# Shaping a nanobody against a YCII-related protein

A glutamine on a helical stretch near the N-terminus is the most distinctive residue of this site, with both polar and nonpolar binder side chains gathered around it. The target is a YCII-related domain-containing protein from Hyphomicrobiales, and the binder is a 120-residue nanobody. All structures and binding changes here come from computation, not from measurement.

Target sequence: MKHYVCRLLGPRPTFPQDMTPQEAAIMQAHVAYCGELLRTGKALIFGPVADPAGVWGLGVLQLPDDADPQAIIVDDPVIKADAGFTYQVMPMLRAATKETC

Starting nanobody: DVQLVESGGGLVQAGGSLGLSCAASGTISDIKEMGWYRQAPGKQREMVATSLTEDILRYADSAKGRFTISRDNAKNTVYLQMNSLKPEDTAVYYCNYLEYDGSLAANAYWGQGTQVTVSS

The predicted pose of the binder on its target:
């Protein structure tokens, strides 16, 4: 198993305070997609992070060694919508989880 | 179903001070961000200061060193102390309440706004 930190950035500094109805629908689909990843064990955790530089969405993926994390990213409704959201994906050098302790 | 009650706006001379407050009521989330935004005539609404948690605060560059945000979670109230006011600070100031649903999904609530006018 390999692990990846995914950092989701909104389209502008005033997001989500000024979220449009269209963006709200995209975010609902994104939350559902992340929920499926949690249920299938492909994601371990997701949630908004209170960063002084601005709130961003954390996701941690747990994938088989031969899996490509970009396949998960490109299928995310938040990316498919092409609405100005971006992901940074960083492999973890090591992960300690309750399953490995 | 969050209602916001703002107070503290008004007219002040340049170099003066004002304190704003905003109390949230209704169904209040434990996981919330509260803050202040402003909109001057002919400009877009902009962030002034937000309280992501009681201890994690964000300020716009224009507010740093002059404005202080604080909050009282027991009263669900956010405050903005504005010192060394300049005519450029003239705007309608809006209280914002944001409760996160997941990732970046959230529900946003806005106050009616309070006018701050800084005379030269």

Numbering runs sequentially along each chain, without an antibody scheme. The glutamine is the target's Q17. At the start, the binder's E33 and Y37 hydrogen bond to it, while N96, L98, A108 and W110 lie against it. The binder's CDR2 covers a target loop from A50 to V55, and CDR3 reaches P16, M27 and P48. Every mutation is made in the binder, and each variant is built on and compared with the working design, the best one so far.

## 1. Y100K/L104Y/A108R

With Y100K/L104Y/A108R, the binder's predicted hold on the target loosens sharply. In CDR3, Y100 rests on the target's P16, P48 and V55, L104 on a largely nonpolar patch including L8, F15 and W56, and A108 on Q17. The variant cannot be placed reliably, so its contacts are unknown. New charges and a bulkier ring may suit these surfaces poorly, but no single mutation can be blamed.

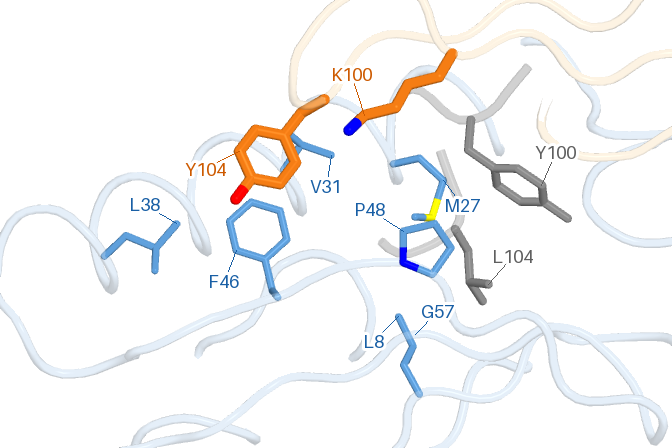
L104Y and Y100K laid onto the earlier design's pose, with old side chains gray, new ones orange and target residues, including L8, F46 and P48, blue. Each close-up shows one of several predicted models, with close polar atoms joined by dashes; some don't hold up in repeat predictions, and the text doesn't count them.

## 2. N107S/A108I

Variant N107S/A108I has higher predicted affinity than the working design. Position 107 in CDR3 has no lasting target contact as either residue. Next door, A108 reaches only the target's Q17, whereas isoleucine also reaches M19, and the binder's S103 settles against the target's H30. A larger hydrocarbon beside methionine is a plausible source of the gain, though the mutations are not separated. Both are carried forward.

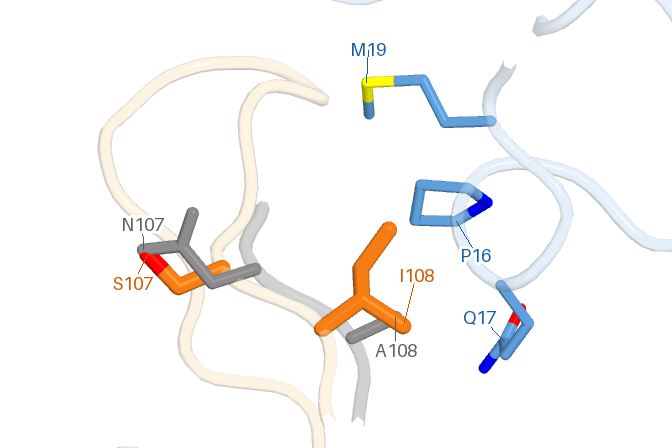
A108I and N107S, with the target's P16, Q17 and M19.

## 3. E33I

One would expect the E33I variant to bind more tightly than the working design. This CDR1 position trades a hydrogen bond to the target's Q17 for nonpolar contact with it, and the pose shifts. The binder's Y37 now touches and hydrogen bonds to the target's D18, and M47 meets T14. Meanwhile, the binder's Y100 leaves V55 and S103 leaves H30.

Burying a carboxylate costs favorable interactions with water, which a hydrogen bond may not repay. That cost, or the new seating, could explain the result. E33I joins the working design.

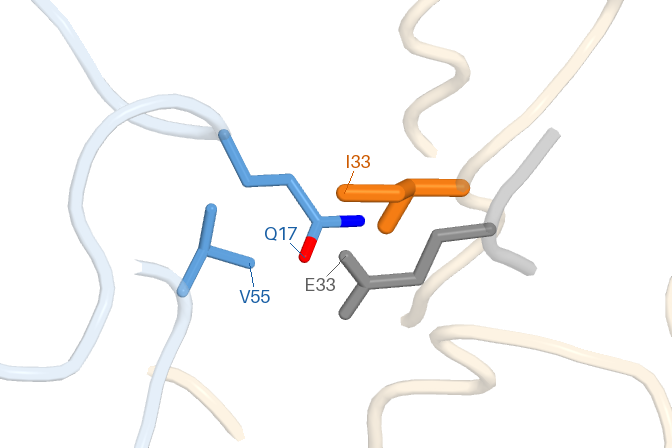
E33I, with the target's Q17 and V55.

## 4. Y100T/A105I/I108L

With Y100T/A105I/I108L, the modelled grip on the target loosens. Among these CDR3 positions, 105 only grazes the target's V31 before and after, and leucine at 108 keeps the contacts with Q17 and M19. The clearest change is at 100, where threonine loses the tyrosine's contact with the target's P48. The missing ring is a reasonable suspect, but it is not tested alone here.

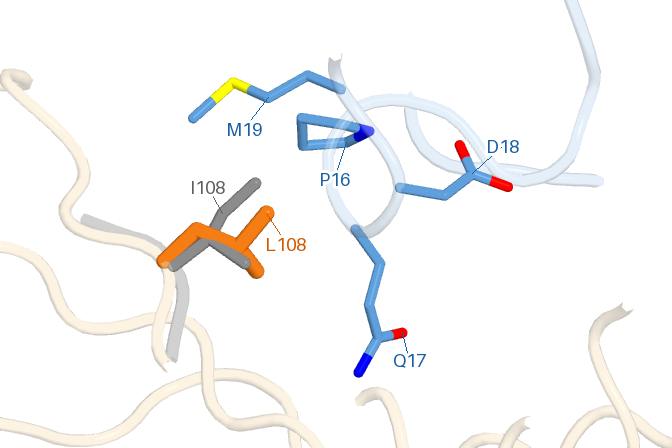
I108L, with the target's P16, Q17, D18 and M19.

## 5. I33T/I108D

For variant I33T/I108D, computed affinity falls far below that of the working design. Both isoleucines lie against the target's Q17, and I108 also covers M19. No trustworthy pose emerges once they are replaced. Threonine offers less nonpolar surface, and aspartate would bring a negative charge beside the target's methionine and near its D18, so either could contribute.

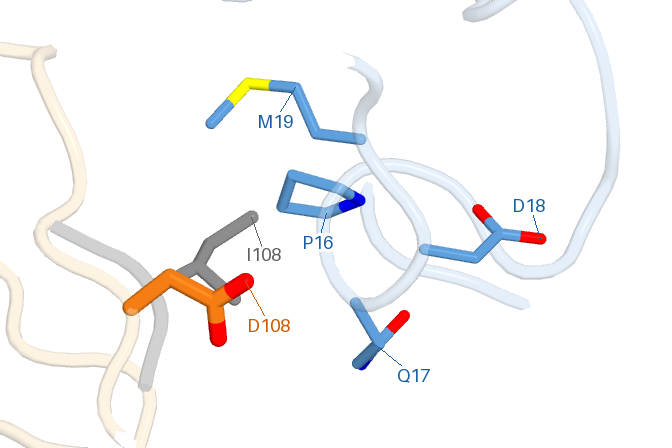
I108D, with the target's P16, Q17, D18 and M19.

## 6. A106P

The A106P variant is expected to bind more tightly than the working design. Alanine at this CDR3 position just brushes the target's M19, while proline sits against both P16 and M19. Its ring adds nonpolar surface and restricts the backbone, which may hold the loop in a useful shape.

Some peripheral contacts disappear: the binder's L52 with V55, I56 with A50, and the hydrogen bond from R58 to the target's P13 backbone. A106P is carried forward.

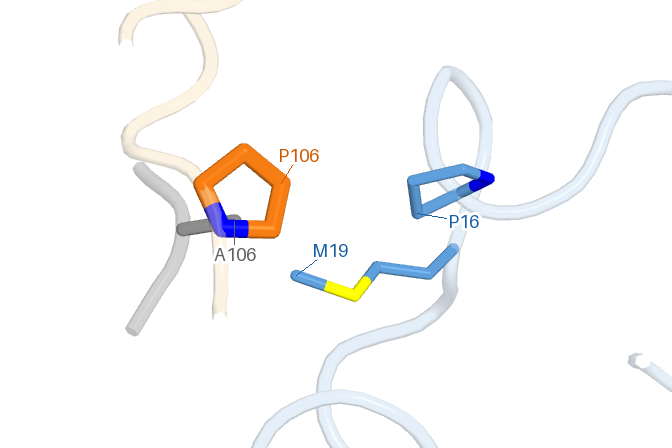
A106P, with the target's P16 and M19.

## 7. T50V

With T50V, the predicted hold on the target loosens. In the current pose, T50 of CDR2 both touches and hydrogen bonds to the target's Q17. Valine has nearly the same shape but no hydroxyl, and it makes only glancing contact. The binder's I33 also loses contact with Q17, and the hydrogen bonds from N96 to Q17 and from Y37 to D18 break. Although R58 regains the target's P13 backbone, the hydroxyl appears to support a wider network.

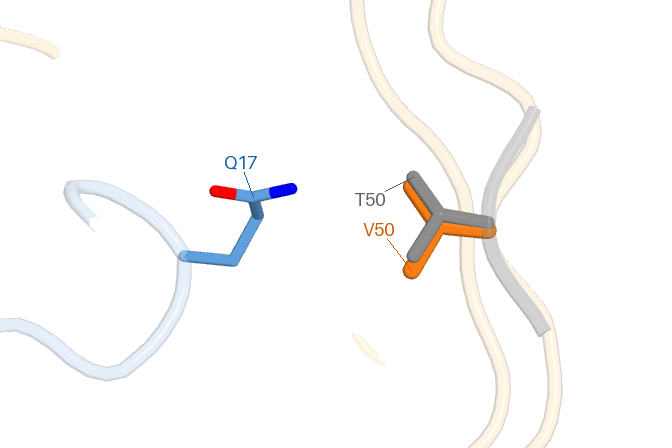
T50V, with the target's Q17.

## 8. T50N/N96T

Variant T50N/N96T has much lower predicted affinity than the working design. Asparagine at 50 still touches the target's Q17 but forms no hydrogen bond, while threonine at 96 in CDR3 keeps one. CDR2 recovers its peripheral contacts, but the binder's L104 loses the target's C34 and P106 loses P16. A polar group near Q17 is apparently not enough, perhaps because hydrogen bonds need precise distances and angles.

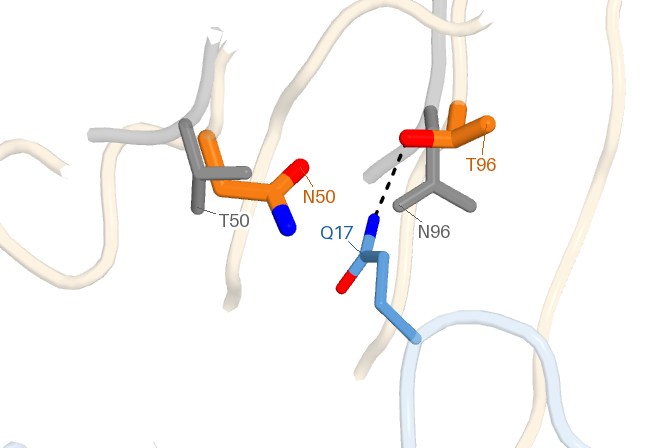
T50N and N96T, with the target's Q17.

## 9. Y100E

One would expect Y100E to bind far more weakly than the working design. The tyrosine rests on P48, in a strand of the target, and with glutamate the binder finds no dependable placement. Aromatic rings pair well with proline rings, whereas a carboxylate would probably give up water there and receive little in return.

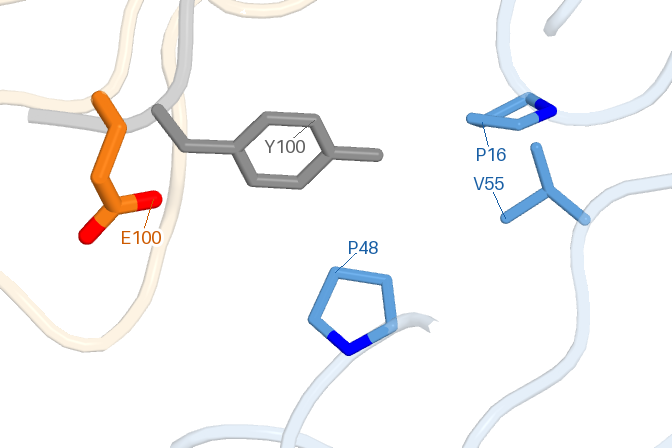
Y100E, with the target's P16, P48 and V55.

## 10. Y100I

With Y100I, the computed hold on the target loosens greatly. Isoleucine still touches the target's P48, so that contact alone does not explain the result. The binder gains contacts from R58 to P13, N96 to Q17 and W110 to D18, but loses the close fit of T50 with Q17, L104 with C34 and P106 with P16. A flat ring may position CDR3 in a way that a branched chain cannot.

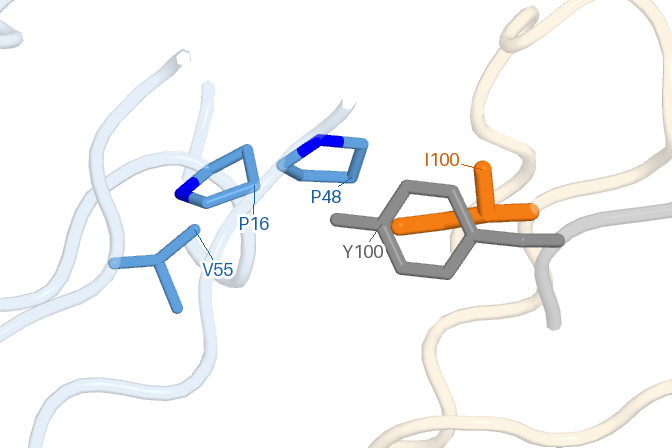
Y100I, with the target's P16, P48 and V55.

## 11. L98D/L104I/A105E

For variant L98D/L104I/A105E, predicted affinity drops steeply relative to the working design. Beforehand, L98 covers the target's P16 and Q17, L104 now lies against C34 and F46, and A105 skims the helix bearing M27, Q28 and V31. The variant's pose is too uncertain to read. Placing two acids on a largely nonpolar face of CDR3 is a likely problem, though the individual effects are unknown.

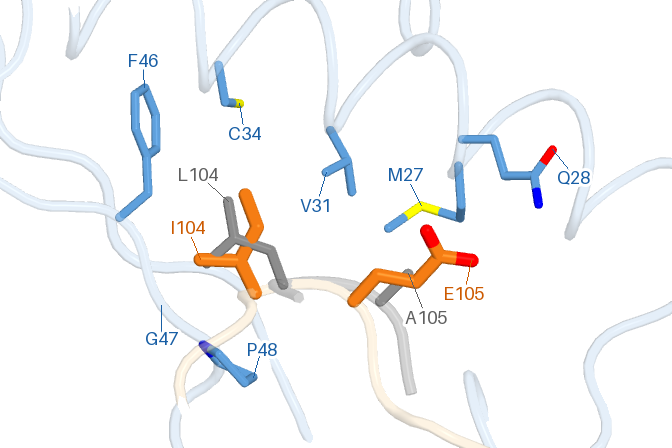
L104I and A105E, with target residues including M27, V31, C34 and F46.

## 12. T50N

The T50N variant should, by prediction, bind much more weakly than the working design. Asparagine loses the hydrogen bond to the target's Q17 and scarcely reaches it. The binder's N96 draws closer to Q17 and bonds to its backbone, and L104 moves from the target's C34 to V31, without making up the loss. T50N therefore does harm even without N96T. Since valine also falls short, this position seems to need both threonine's compact shape and its hydroxyl.

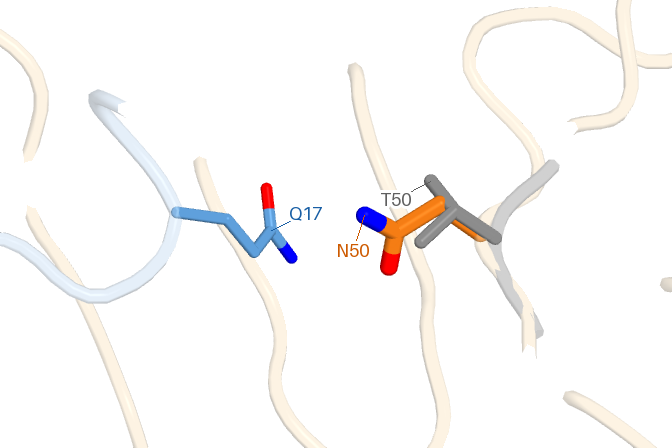
T50N, with the target's Q17.

## 13. I56R/L98T/A105Y

With I56R/L98T/A105Y, the modelled hold on the target loosens. Arginine at 56 in CDR2 keeps contact with the target's P52, and tyrosine at 105 spreads across M19, A24, M27, Q28 and V31. However, threonine at 98 hardly reaches P16 and Q17. The binder's Y37 loses its contact with Q17 and its hydrogen bond to D18, and T50 loses its bond to Q17. Extra coverage of the helix apparently cannot offset a disturbed center, whichever mutation disturbs it.

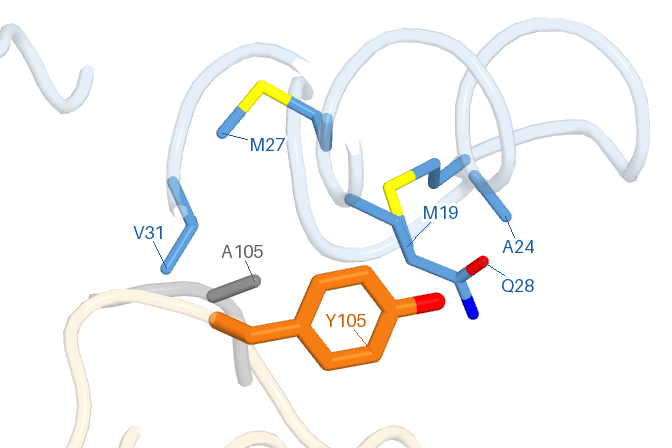
A105Y, with the target's M19, A24, M27, Q28 and V31.

## 14. I56W

Variant I56W has far lower computed affinity than the working design. Tryptophan touches the target's P52 as isoleucine does, but the neighboring binder residue R58 loses both its contact with P52 and its hydrogen bond to that backbone, bonding to the P13 backbone instead. The binder's Y37 also loses its bond to D18. The large ring probably crowds out the arginine, so an aromatic beside a proline is not always an advantage.

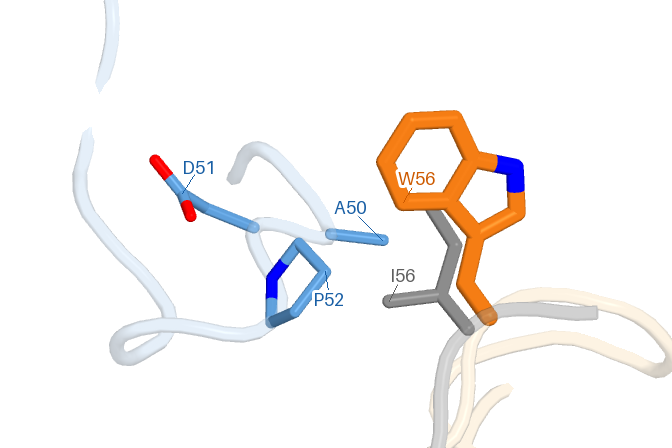
I56W, with the target's A50, D51 and P52.

## 15. L57T/Y100W

One would expect L57T/Y100W to bind about as tightly as the working design. Position 57 in CDR2 makes no persistent target contact with either side chain. Tryptophan at 100 keeps the target's P48 and adds P16, while the binder's L104 gains V31. Another aromatic ring thus seems acceptable at 100, although the added contacts bring no clear benefit. Neither mutation is adopted here.

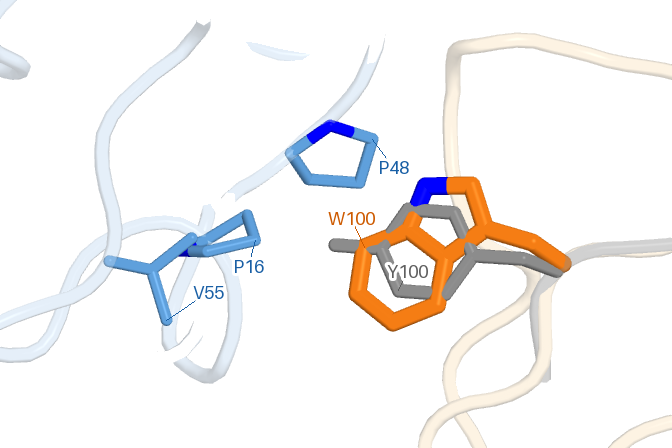
Y100W, with the target's P16, P48 and V55.

## 16. Y100L

With Y100L, the predicted grip on the target becomes much weaker. Leucine has no stable contact with the target's P48. The binder's Y37 and N96 lose their hydrogen bonds to D18 and Q17, and L104 slides from C34 to V31, while CDR2 picks up V55 and P13. Taken with isoleucine, this suggests that hydrophobicity alone cannot replace the ring.

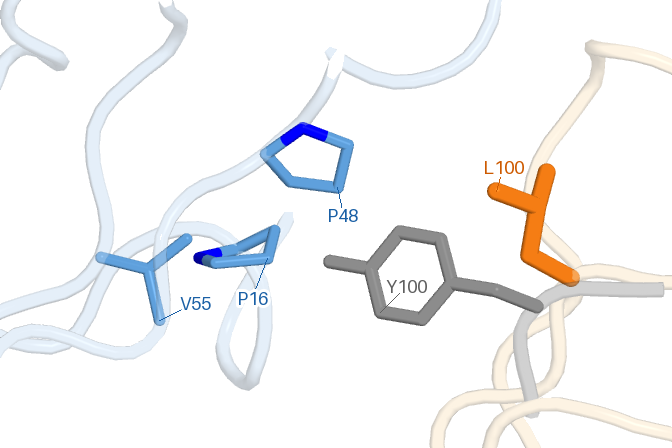
Y100L, with the target's P16, P48 and V55.

## 17. Y100W/L104G/I108K

For variant Y100W/L104G/I108K, modelled affinity is far below that of the working design. Tryptophan touches the target's P16 and P48, while glycine gives up C34 and F46 and only grazes V31. Lysine at 108 keeps contact with M19 and hydrogen bonds to its backbone, and the binder's P106 shifts from P16 to M27. Either the lost leucine or the new charge could be costly, and this variant cannot distinguish them.

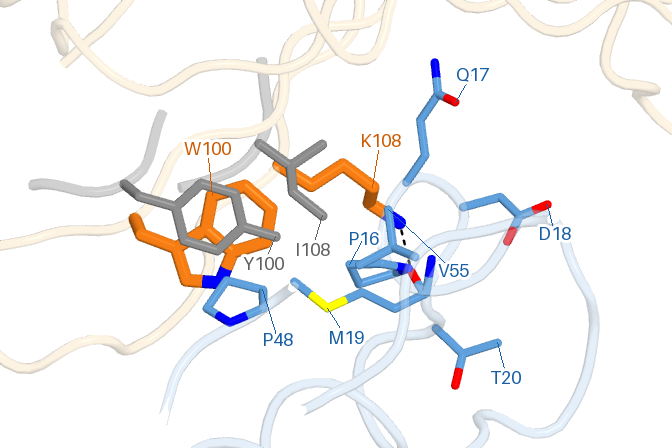
I108K and Y100W, with target residues including P16, Q17, M19 and P48.

## 18. K32Y/Y100W/L104G

The K32Y/Y100W/L104G variant is expected to bind more tightly than the working design. Position 32 in CDR1 has no consistent target contact before or after. W100 rests on the target's P48, and G104 again leaves C34 and F46 for a slight touch of V31. Elsewhere, the binder's P106 gains M27, I108 gains Q17 and W110 gains D18.

Removing the leucine may let CDR3 settle closer, although no mutation is isolated. The previous variant shares Y100W/L104G, so the contrast points to I108K as harmful, K32Y as helpful, or both. All three mutations here are kept.

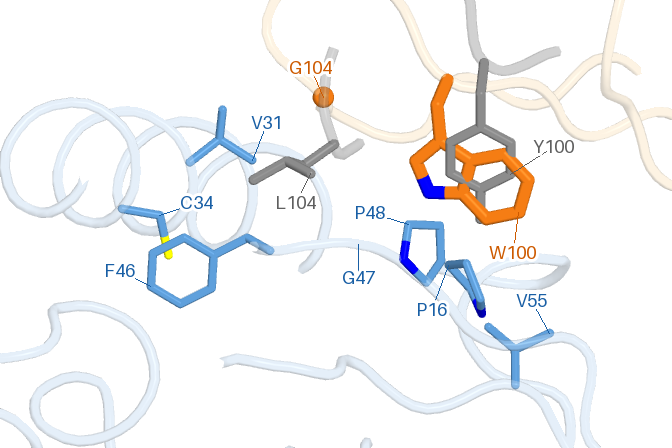
L104G and Y100W, with target residues including V31, C34, F46 and P48.

## What the target wants from a binder

The best design overall is variant 18, which carries K32Y/E33I/Y100W/L104G/A106P/N107S/A108I. Its interface is modelled with confidence, and it is predicted to bind far more tightly than the starting nanobody.

Final nanobody: DVQLVESGGGLVQAGGSLGLSCAASGTISDIYIMGWYRQAPGKQREMVATSLTEDILRYADSAKGRFTISRDNAKNTVYLQMNSLKPEDTAVYYCNYLEWDGSGAPSIYWGQGTQVTVSS

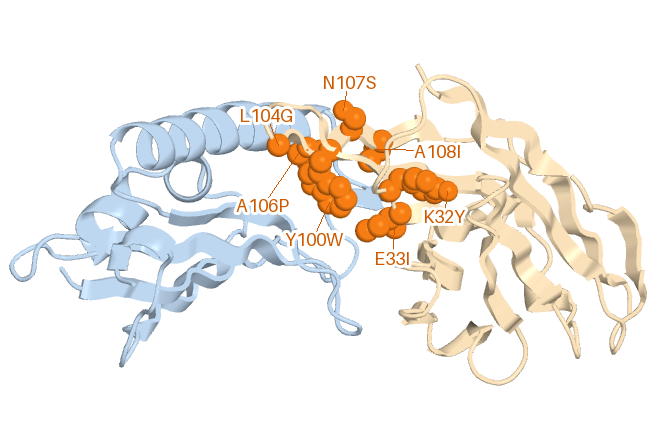
The final complex, with the target pale blue, the binder pale orange and side chains that differ from the start as orange spheres.

The predictions favor enclosing the target's Q17 with nonpolar side chains, namely the binder's I33, L98 and I108, while T50 and N96 supply hydrogen bonds and Y37 bonds to the adjacent D18. They favor proline at binder position 106, against the target's P16, M19 and M27, and an aromatic ring at 100, against P48. On the target's P52 loop, the preferred arrangement is isoleucine at binder position 56, leaving R58 room to reach the backbone. Position 104 can do without a side chain, at least alongside Y32 and W100.

The same predictions argue against replacing T50 with valine or asparagine, putting an aliphatic or acidic residue at 100, or placing tryptophan at 56. Variants with new charges at 98, 105 or 108 also fare poorly, though always in combination with other mutations. Added contacts at the edge seem to be worth less than an intact fit around the target's Q17.